The starting design was a 116-residue nanobody (VHH) that the model could not place with confidence on its target, an ACT domain-containing protein from Desulfarculaceae.

Starting nanobody: QVQLQESGGGLVQPGGSLRLSCAASGDVSSIFSIGWYRQSPGKQRELVATIYPSGRIGHVYSVKGRFTISRENAKNAWYLQMNSLKPEDTGVYYCHALDFSFEESWGQGTQVTVSS

Target, possibly one domain of the full protein: MEKERVFVVVLGKDQKGIIAQVSGLLFKHGANIEDVQQKVMDGTFVMTMLVDISDSASGSAGLRDALEELAASMGLRVMLHNEAVIKAMHRI

Co-folded model of the target and the binder:
């Protein structure tokens, strides 16, 4: 019942293969994608994912490092936010 | 495909140092990450350190800051510098490569034994 989940946000110039590469890397790190939203606005790609990392041996720090390296290789930006922190911020 | 060969393991006294080497051959330009793993007796294989093409060092499991991962200028070799070795560091050390297609390659391992 104690899940560790992160929000992963990917943004930058739209190009082929973003979803495939990000999903492939998440899979290799033992992460499970629970939700995906994406939008392309005038050539800008924005994707938000809710990712269960409970079974990831890399943890959120290791996953962040790998995702940042992948994003840099594609000219994209990536941000990770812990779900528990986000929930604490929205207690109103 | 990438092939990896570890070397530099051996027997060392507590407090000593070893430098492990990982030589890569094949399509080395396809490497996304190089990592060092170790498997201690009776335990599962665990990540020790990772290095990326940019030189970024990823999540490093360096016990008390004693291990350092690095890359040689020739760019086909990676190293794990292990200082202040303890008996608990005994195990088989594996070089691991992940390419940009997320295919893995493993070396056959090199034994490190720390005993007085």
């Amino acid at each position: 019942m104690e899940k560790e989940r992160v929000f992963v946000v990917v943004l930058g110039k739209d190009q082929k293969g973003i979803i495939a590469q990000v999903s492939g890397l998440l899979f290799k790190h033992g992460a499970n994608i629970e939700d995906v939203q994406q939008k392309v606005m005038d050539g800008t790609f924005v994707m938000t994912m809710l990712v269960d990392i409970s079974d990831s041996a890399s943890g959120s720090a290791g996953l962040r490092d790998a995702l940042e390296e992948l994003a840099a290789s594609m000219g994209l930006r990536v941000m990770l936010h812990n779900e528990a922190v986000i929930k604490a911020m929205h207690r109103i | 495909q990438v092939q990896l060969q570890e070397s530099g393991g051996g027997l060392v006294q507590p407090g000593g140092s070893l430098r492990l080497s990982c030589a890569a051959s094949g399509d080395v330009s396809s490497i996304f990450s190089i990592g060092w793993y170790r498997q201690s007796p009776g335990k599962q294989r665990e990540l020790v350190a990772t290095i990326y093409p940019s030189g970024r060092i990823g999540h490093v499991y360096s016990v008390k800051g004693r291990f350092t991962i690095s890359r040689e200028n020739a760019k086909n070799a990676w190293y794990l510098q292990m200082n202040s070795l303890k008996p608990e560091d005994t195990g088989v050390y594996y070089c691991h490569a992940l390419d940009f297609s997320f295919e893995e390659s493993w070396g056959q391992g090199t034994q490190v034994t720390v005993s007085s």

All structures and binding outcomes described here came from computation, not experiment. Residues are numbered sequentially along each chain, not by an antibody scheme. Each design was made from, and compared with, the best one so far, called the template.

By the model's reckoning, the Y52L variant was a weaker binder than the template. The replacement exchanged an aromatic ring in CDR2 for a smaller, branched side chain. Neither version had a reliable placement on the target, so no contacts could explain the difference. Tyr52 was kept.

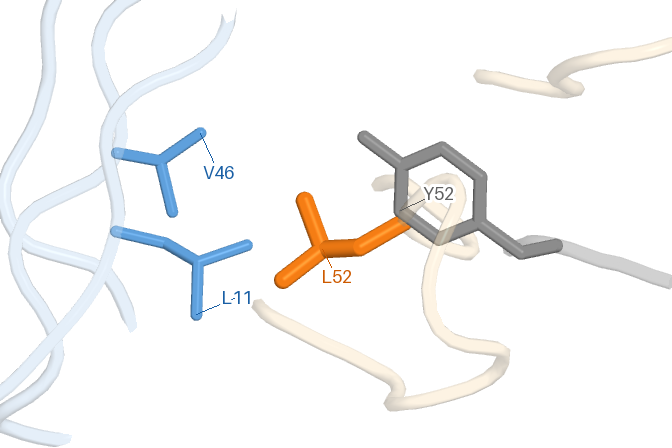
Y52L near target Leu11 and Val46, with the old binder laid onto the new pose and the old side chain in gray, the new one in orange and target residues in blue. Each close-up shows one of several predicted models, with close polar atoms joined by dashes; a bond that most other predictions lack is treated as absent in the text.

Looking at F102W, the predicted binding verdict was strongly favorable. With Phe102 in CDR3 the nanobody had found no convincing position, but with Trp102 it settled. The indole lay against target Gln21, Gly24, Leu25, Lys28 and Leu70 and hydrogen-bonded to the backbone of Gln21, while the residue's own backbone bonded to Lys28. Glycine leaves room on a helix surface, and a broad ring with an NH donor probably suited that space. This design became the template.

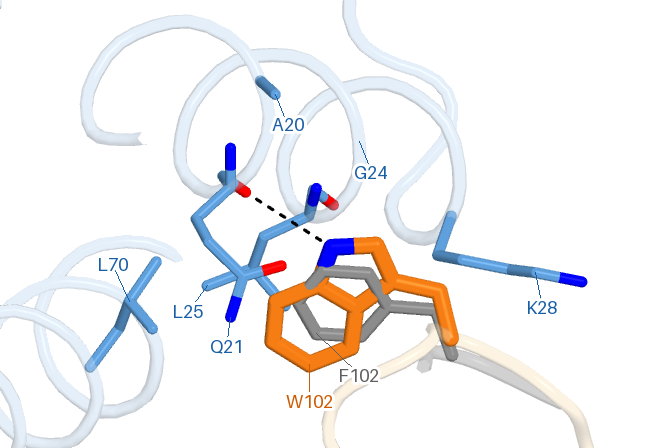
F102W among target Ala20, Gln21, Gly24, Leu25, Lys28 and Leu70.

For the binder carrying E104D, the modelled association with the target was favored over the template. Glu104 in CDR3 had formed a salt bridge with target Lys28, and Asp104 did the same. The shorter acid may have held that pairing with less flexibility to give up, though the contacts themselves did not explain the gain. Asp104 was carried forward with Trp102.

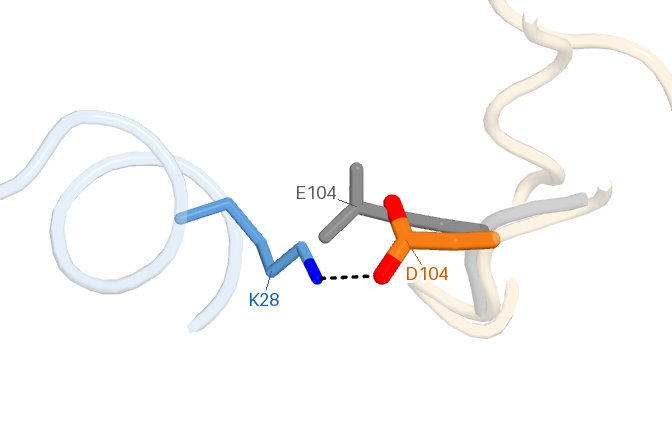
E104D beside target Lys28.

In silico, the F100Q variant's affinity declined relative to the template. Phe100 in CDR3 had rested against target Ser73 and made a backbone hydrogen bond to target Gln21. Gln100 only grazed Gln21, and the binder's Trp102 also lost its packing against that residue. Since even a backbone bond disappeared, the ring had probably helped to position the loop. Phe100 stayed.

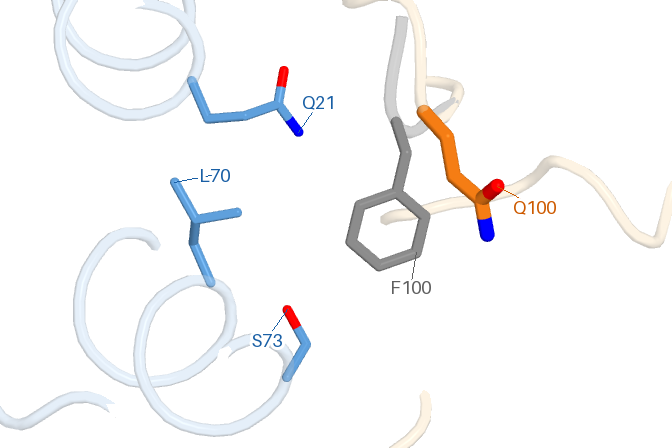
F100Q with target Gln21, Leu70 and Ser73.

L98Y was evaluated for its effect on binding, and the computed call was strongly unfavorable. Both Leu98 and Tyr98, near the base of CDR3, leaned on target Lys28, so the contacts gave no clear cause. One possibility is that a rigid ring fitted poorly around a lysine already engaged by the binder's Trp102 and Asp104. The template kept its leucine.

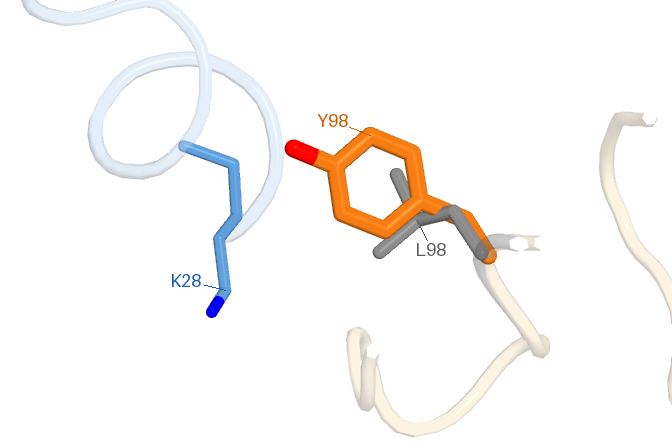
L98Y next to target Lys28.

By the model's reckoning, the P53Y variant was a much stronger binder than the template. Pro53 in CDR2 had scarcely reached target Glu69. Tyr53 lay against Glu69 and Ser73 and hydrogen-bonded to the backbone of both, as a long ring tipped with a hydroxyl can do. Elsewhere, the binder's Arg56 gained packing against target Glu68, and framework Tyr61 gained a bond to the backbone of target Ser58, suggesting that the whole region had seated more closely. This design became the template, now carrying P53Y/F102W/E104D.

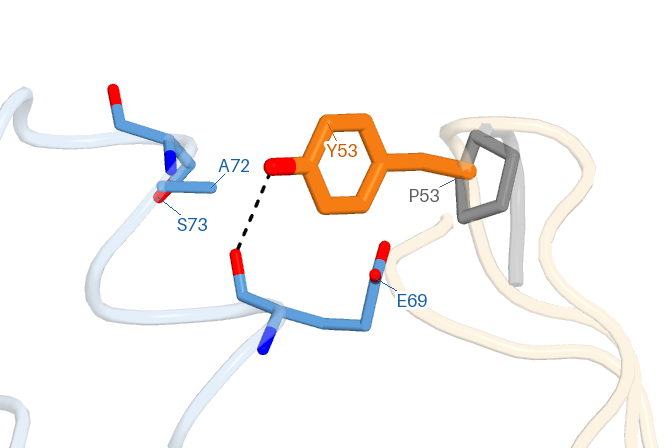
P53Y with target Glu69, Ala72 and Ser73.

Looking at H59N, the predicted binding verdict was neutral. His59 in CDR2 had hydrogen-bonded to target Asp65 through both side chain and backbone, and Asn59 preserved that arrangement. The histidine's contact with target Ala61 was lost, as was the bond from binder Tyr61 to target Ser58. Bonding to Asp65 therefore appeared to matter more here than the ring. With no clear gain, His59 was retained.

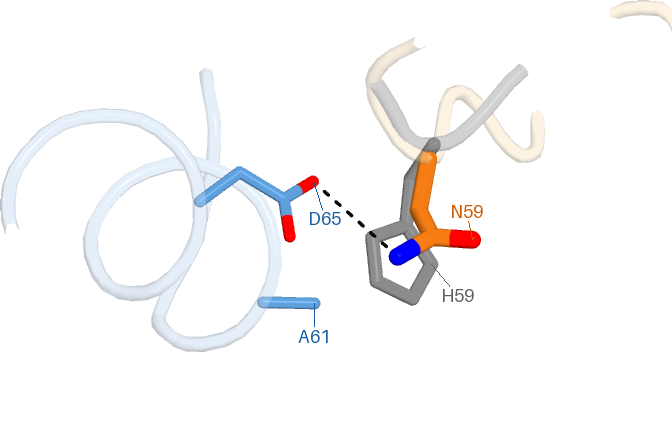
H59N with target Ala61 and Asp65.

For the binder carrying F32Y, the modelled association was on par with the template. Phe32 in CDR1 had covered target Leu25, Ala66, Glu69 and Leu70, a largely nonpolar patch spanning two helices. Tyr32 kept the packing against Leu25, Glu69 and Leu70 and met Ala66 through a hydrogen bond to its backbone instead. The link from binder Tyr61 to target Ser58 again dropped out. The hydroxyl seemed to be accommodated without adding anything overall, and Phe32 remained.

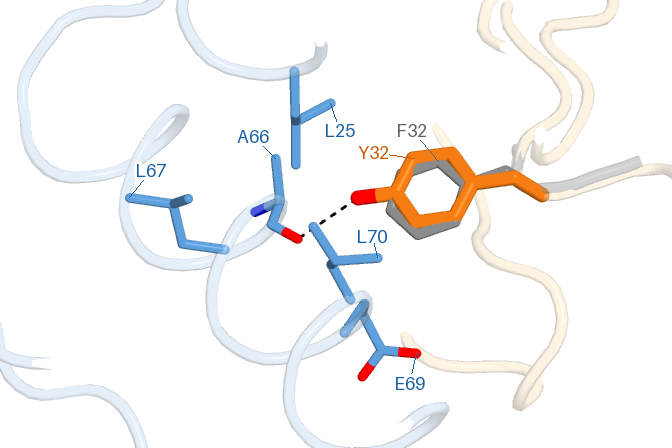
F32Y among target Leu25, Ala66, Leu67, Glu69 and Leu70.

In silico, the S54Y variant's affinity fell far below the template's. Ser54 in CDR2 had hydrogen-bonded to target Glu69, whereas with Tyr54 the model could no longer place the nanobody reliably. Serine offers a hydroxyl close to the backbone, and tyrosine's bulk probably could not fit where so many binder residues gathered around Glu69. The replacement was dropped.

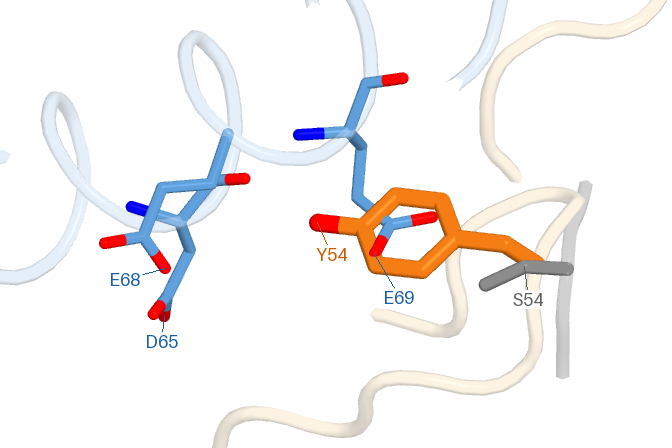
S54Y near target Asp65, Glu68 and Glu69, with the variant laid onto the earlier design's pose.

R56P was evaluated for its effect on binding, and the computed call was strongly unfavorable. Arg56 in CDR2 had stretched along target Asp65, Glu68 and Glu69, forming salt bridges with each. Pro56 made no lasting contact, and the nanobody adopted a different pose. Losing the positive charge opposite this acidic helix face was a likely cause, although proline may also have distorted the loop. Arg56 was kept.

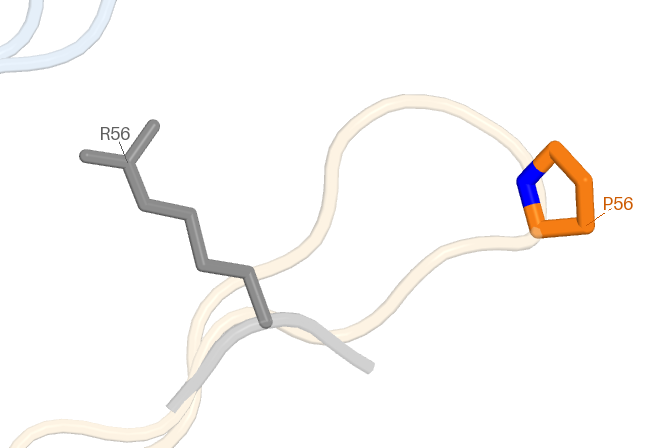
R56P, with the old binder laid onto the new pose and no target residue close enough to be drawn.

By the model's reckoning, Y52L, made this time on the P53Y/F102W/E104D template, gave a much weaker binder. Here Tyr52 had a defined role, lying across target Asp65, Ala66 and Glu69. With Leu52 the complex had no dependable arrangement. A flat ring could probably cover the small alanine and the stems of the flanking acids in a way that leucine could not. Tyr52 again stayed.

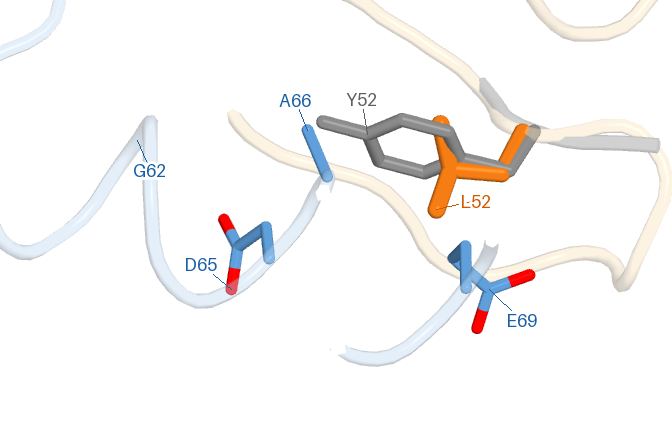
Y52L near target Gly62, Asp65, Ala66 and Glu69, with the variant laid onto the earlier design's pose.

Looking at Y53L, the predicted binding verdict was strongly unfavorable. Leu53 only brushed target Glu69, giving up the tyrosine's packing and hydrogen bonds at Glu69 and Ser73. The binder's Ser54 gained a backbone bond to Glu69, but its Arg56 stopped packing against that residue and its Tyr61 lost the bond to target Ser58. Hydrophobic bulk alone appeared insufficient at this position, and the template was unchanged.

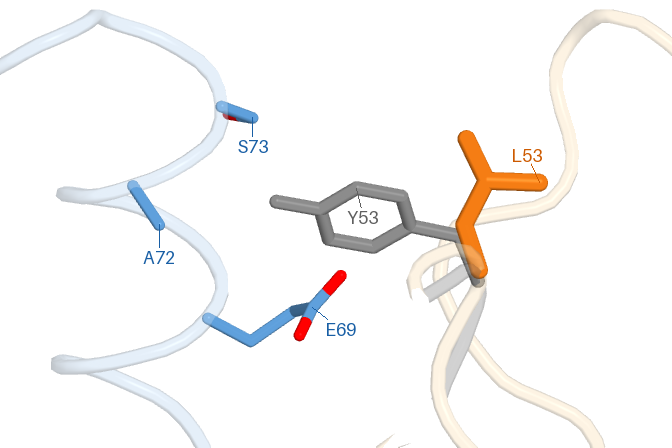
Y53L with target Glu69, Ala72 and Ser73.

For the binder carrying Y53V, the modelled association was disfavored relative to the template. In place of the tyrosine's contacts, Val53 made only a bond from its own backbone to target Glu69. Binder Ser54 added a similar bond, and Arg56 bonded to the backbone of target Asp65 while losing its packing against Glu68 and Glu69. These new bonds may have softened the loss compared with leucine, but valine did not reach Ser73 and was not adopted.

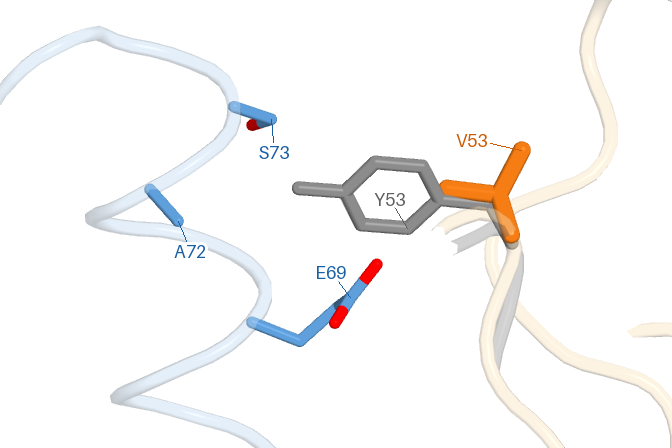
Y53V with target Glu69, Ala72 and Ser73.

In silico, the affinity of the W102F reversion declined relative to the template. Phe102 touched the same target residues as the tryptophan (Gln21, Gly24, Leu25, Lys28 and Leu70) and made a backbone bond to Lys28. It had no ring NH to bond to the backbone of Gln21, however, and binder Phe32 lost contact with target Ala66. Phenylalanine could thus occupy the site in this background, but the indole's donor and larger surface probably gave it the edge. Trp102 was retained.

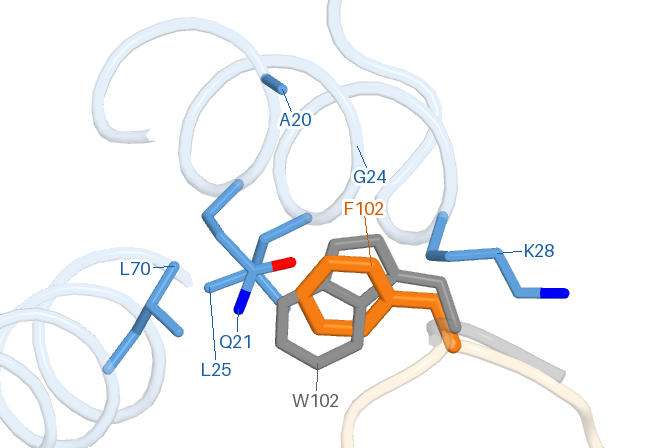
W102F among target Ala20, Gln21, Gly24, Leu25, Lys28 and Leu70.

Y53Q was evaluated for its effect on binding, and the computed call was unfavorable. Although glutamine can form hydrogen bonds, Gln53 made only glancing contact with target Glu69 and reproduced none of the tyrosine's bonds. Binder Ser54 gained a backbone bond to Glu69, while Arg56 lost its packing and salt bridge with target Asp65. Taken with proline, leucine and valine, this suggested that the position needed a rigid ring and a polar tip together. Tyr53 stayed.

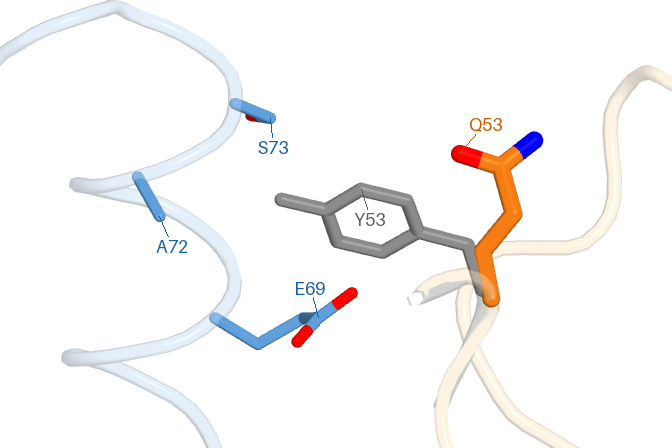
Y53Q with target Glu69, Ala72 and Ser73.

By the model's reckoning, the F32G variant was a far weaker binder than the template. The replacement removed the ring that had covered target Leu25, Ala66, Glu69 and Leu70, and no trustworthy placement remained. Because tyrosine had been tolerated here, the ring was probably what mattered, though glycine may also have loosened CDR1. Phe32 was kept.

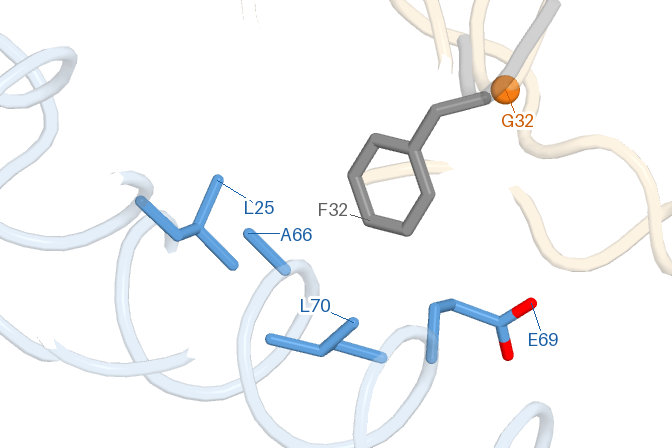
F32G near target Leu25, Ala66, Glu69 and Leu70, with the variant laid onto the earlier design's pose.

Looking at F100A, the predicted binding verdict was strongly unfavorable. Ala100 hardly met target Gln21 and lost both the backbone bond to it and the contact with Ser73. The effects spread to other loops: binder Phe32 left target Ala66, and Tyr53 lost its packing and bond at target Glu69, although Ser54 gained a backbone bond there. As with glutamine, removing the ring seemed to unsettle the neighboring contacts. The replacement was discarded.

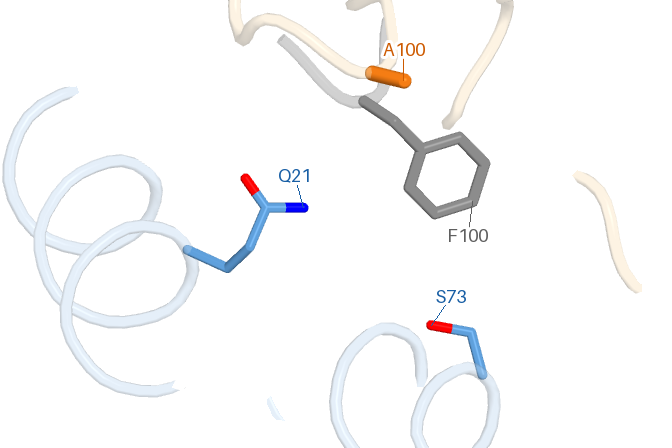
F100A with target Gln21 and Ser73.

The best design overall was P53Y/F102W/E104D, which had a confidently modelled interface and was predicted to bind far better than the starting nanobody.

Final sequence: QVQLQESGGGLVQPGGSLRLSCAASGDVSSIFSIGWYRQSPGKQRELVATIYYSGRIGHVYSVKGRFTISRENAKNAWYLQMNSLKPEDTGVYYCHALDFSWEDSWGQGTQVTVSS

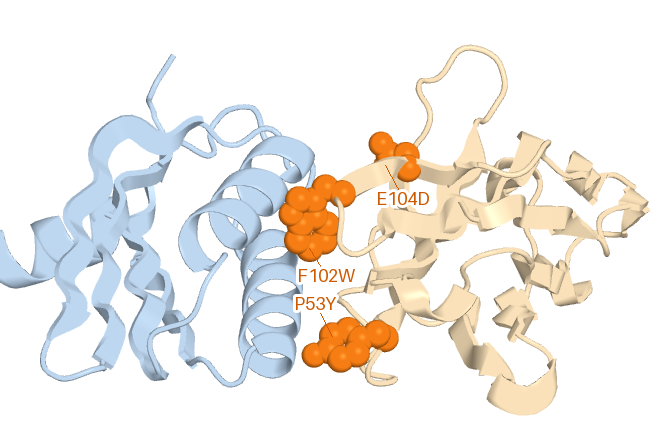
The whole final complex, with the target in pale blue, the binder in pale orange and the side chains that differ from the start as orange spheres.

The predictions favored a binder that covered two target helices with aromatic rings and matched the charges beside them. On the helix bearing Gln21 to Lys28, they favored tryptophan at binder position 102, lying over Gly24 and bonding to the Gln21 backbone. Target Lys28 was best served by aspartate rather than glutamate at 104 and leucine rather than tyrosine at 98. Between the helices, binder position 32 called for phenylalanine or tyrosine and position 100 for phenylalanine.

On the acidic helix bearing Asp65 to Ser73, the predictions favored tyrosines at binder positions 52 and 53, a small hydrogen-bonding serine at 54, arginine at 56 facing the carboxylates, and histidine or asparagine at 59 to bond with Asp65. The link from binder Tyr61 to target Ser58 appeared dispensable. The changes to avoid were non-aromatic side chains at 32, 52, 53 or 100, bulky tyrosine at 54 or 98, and proline in place of Arg56.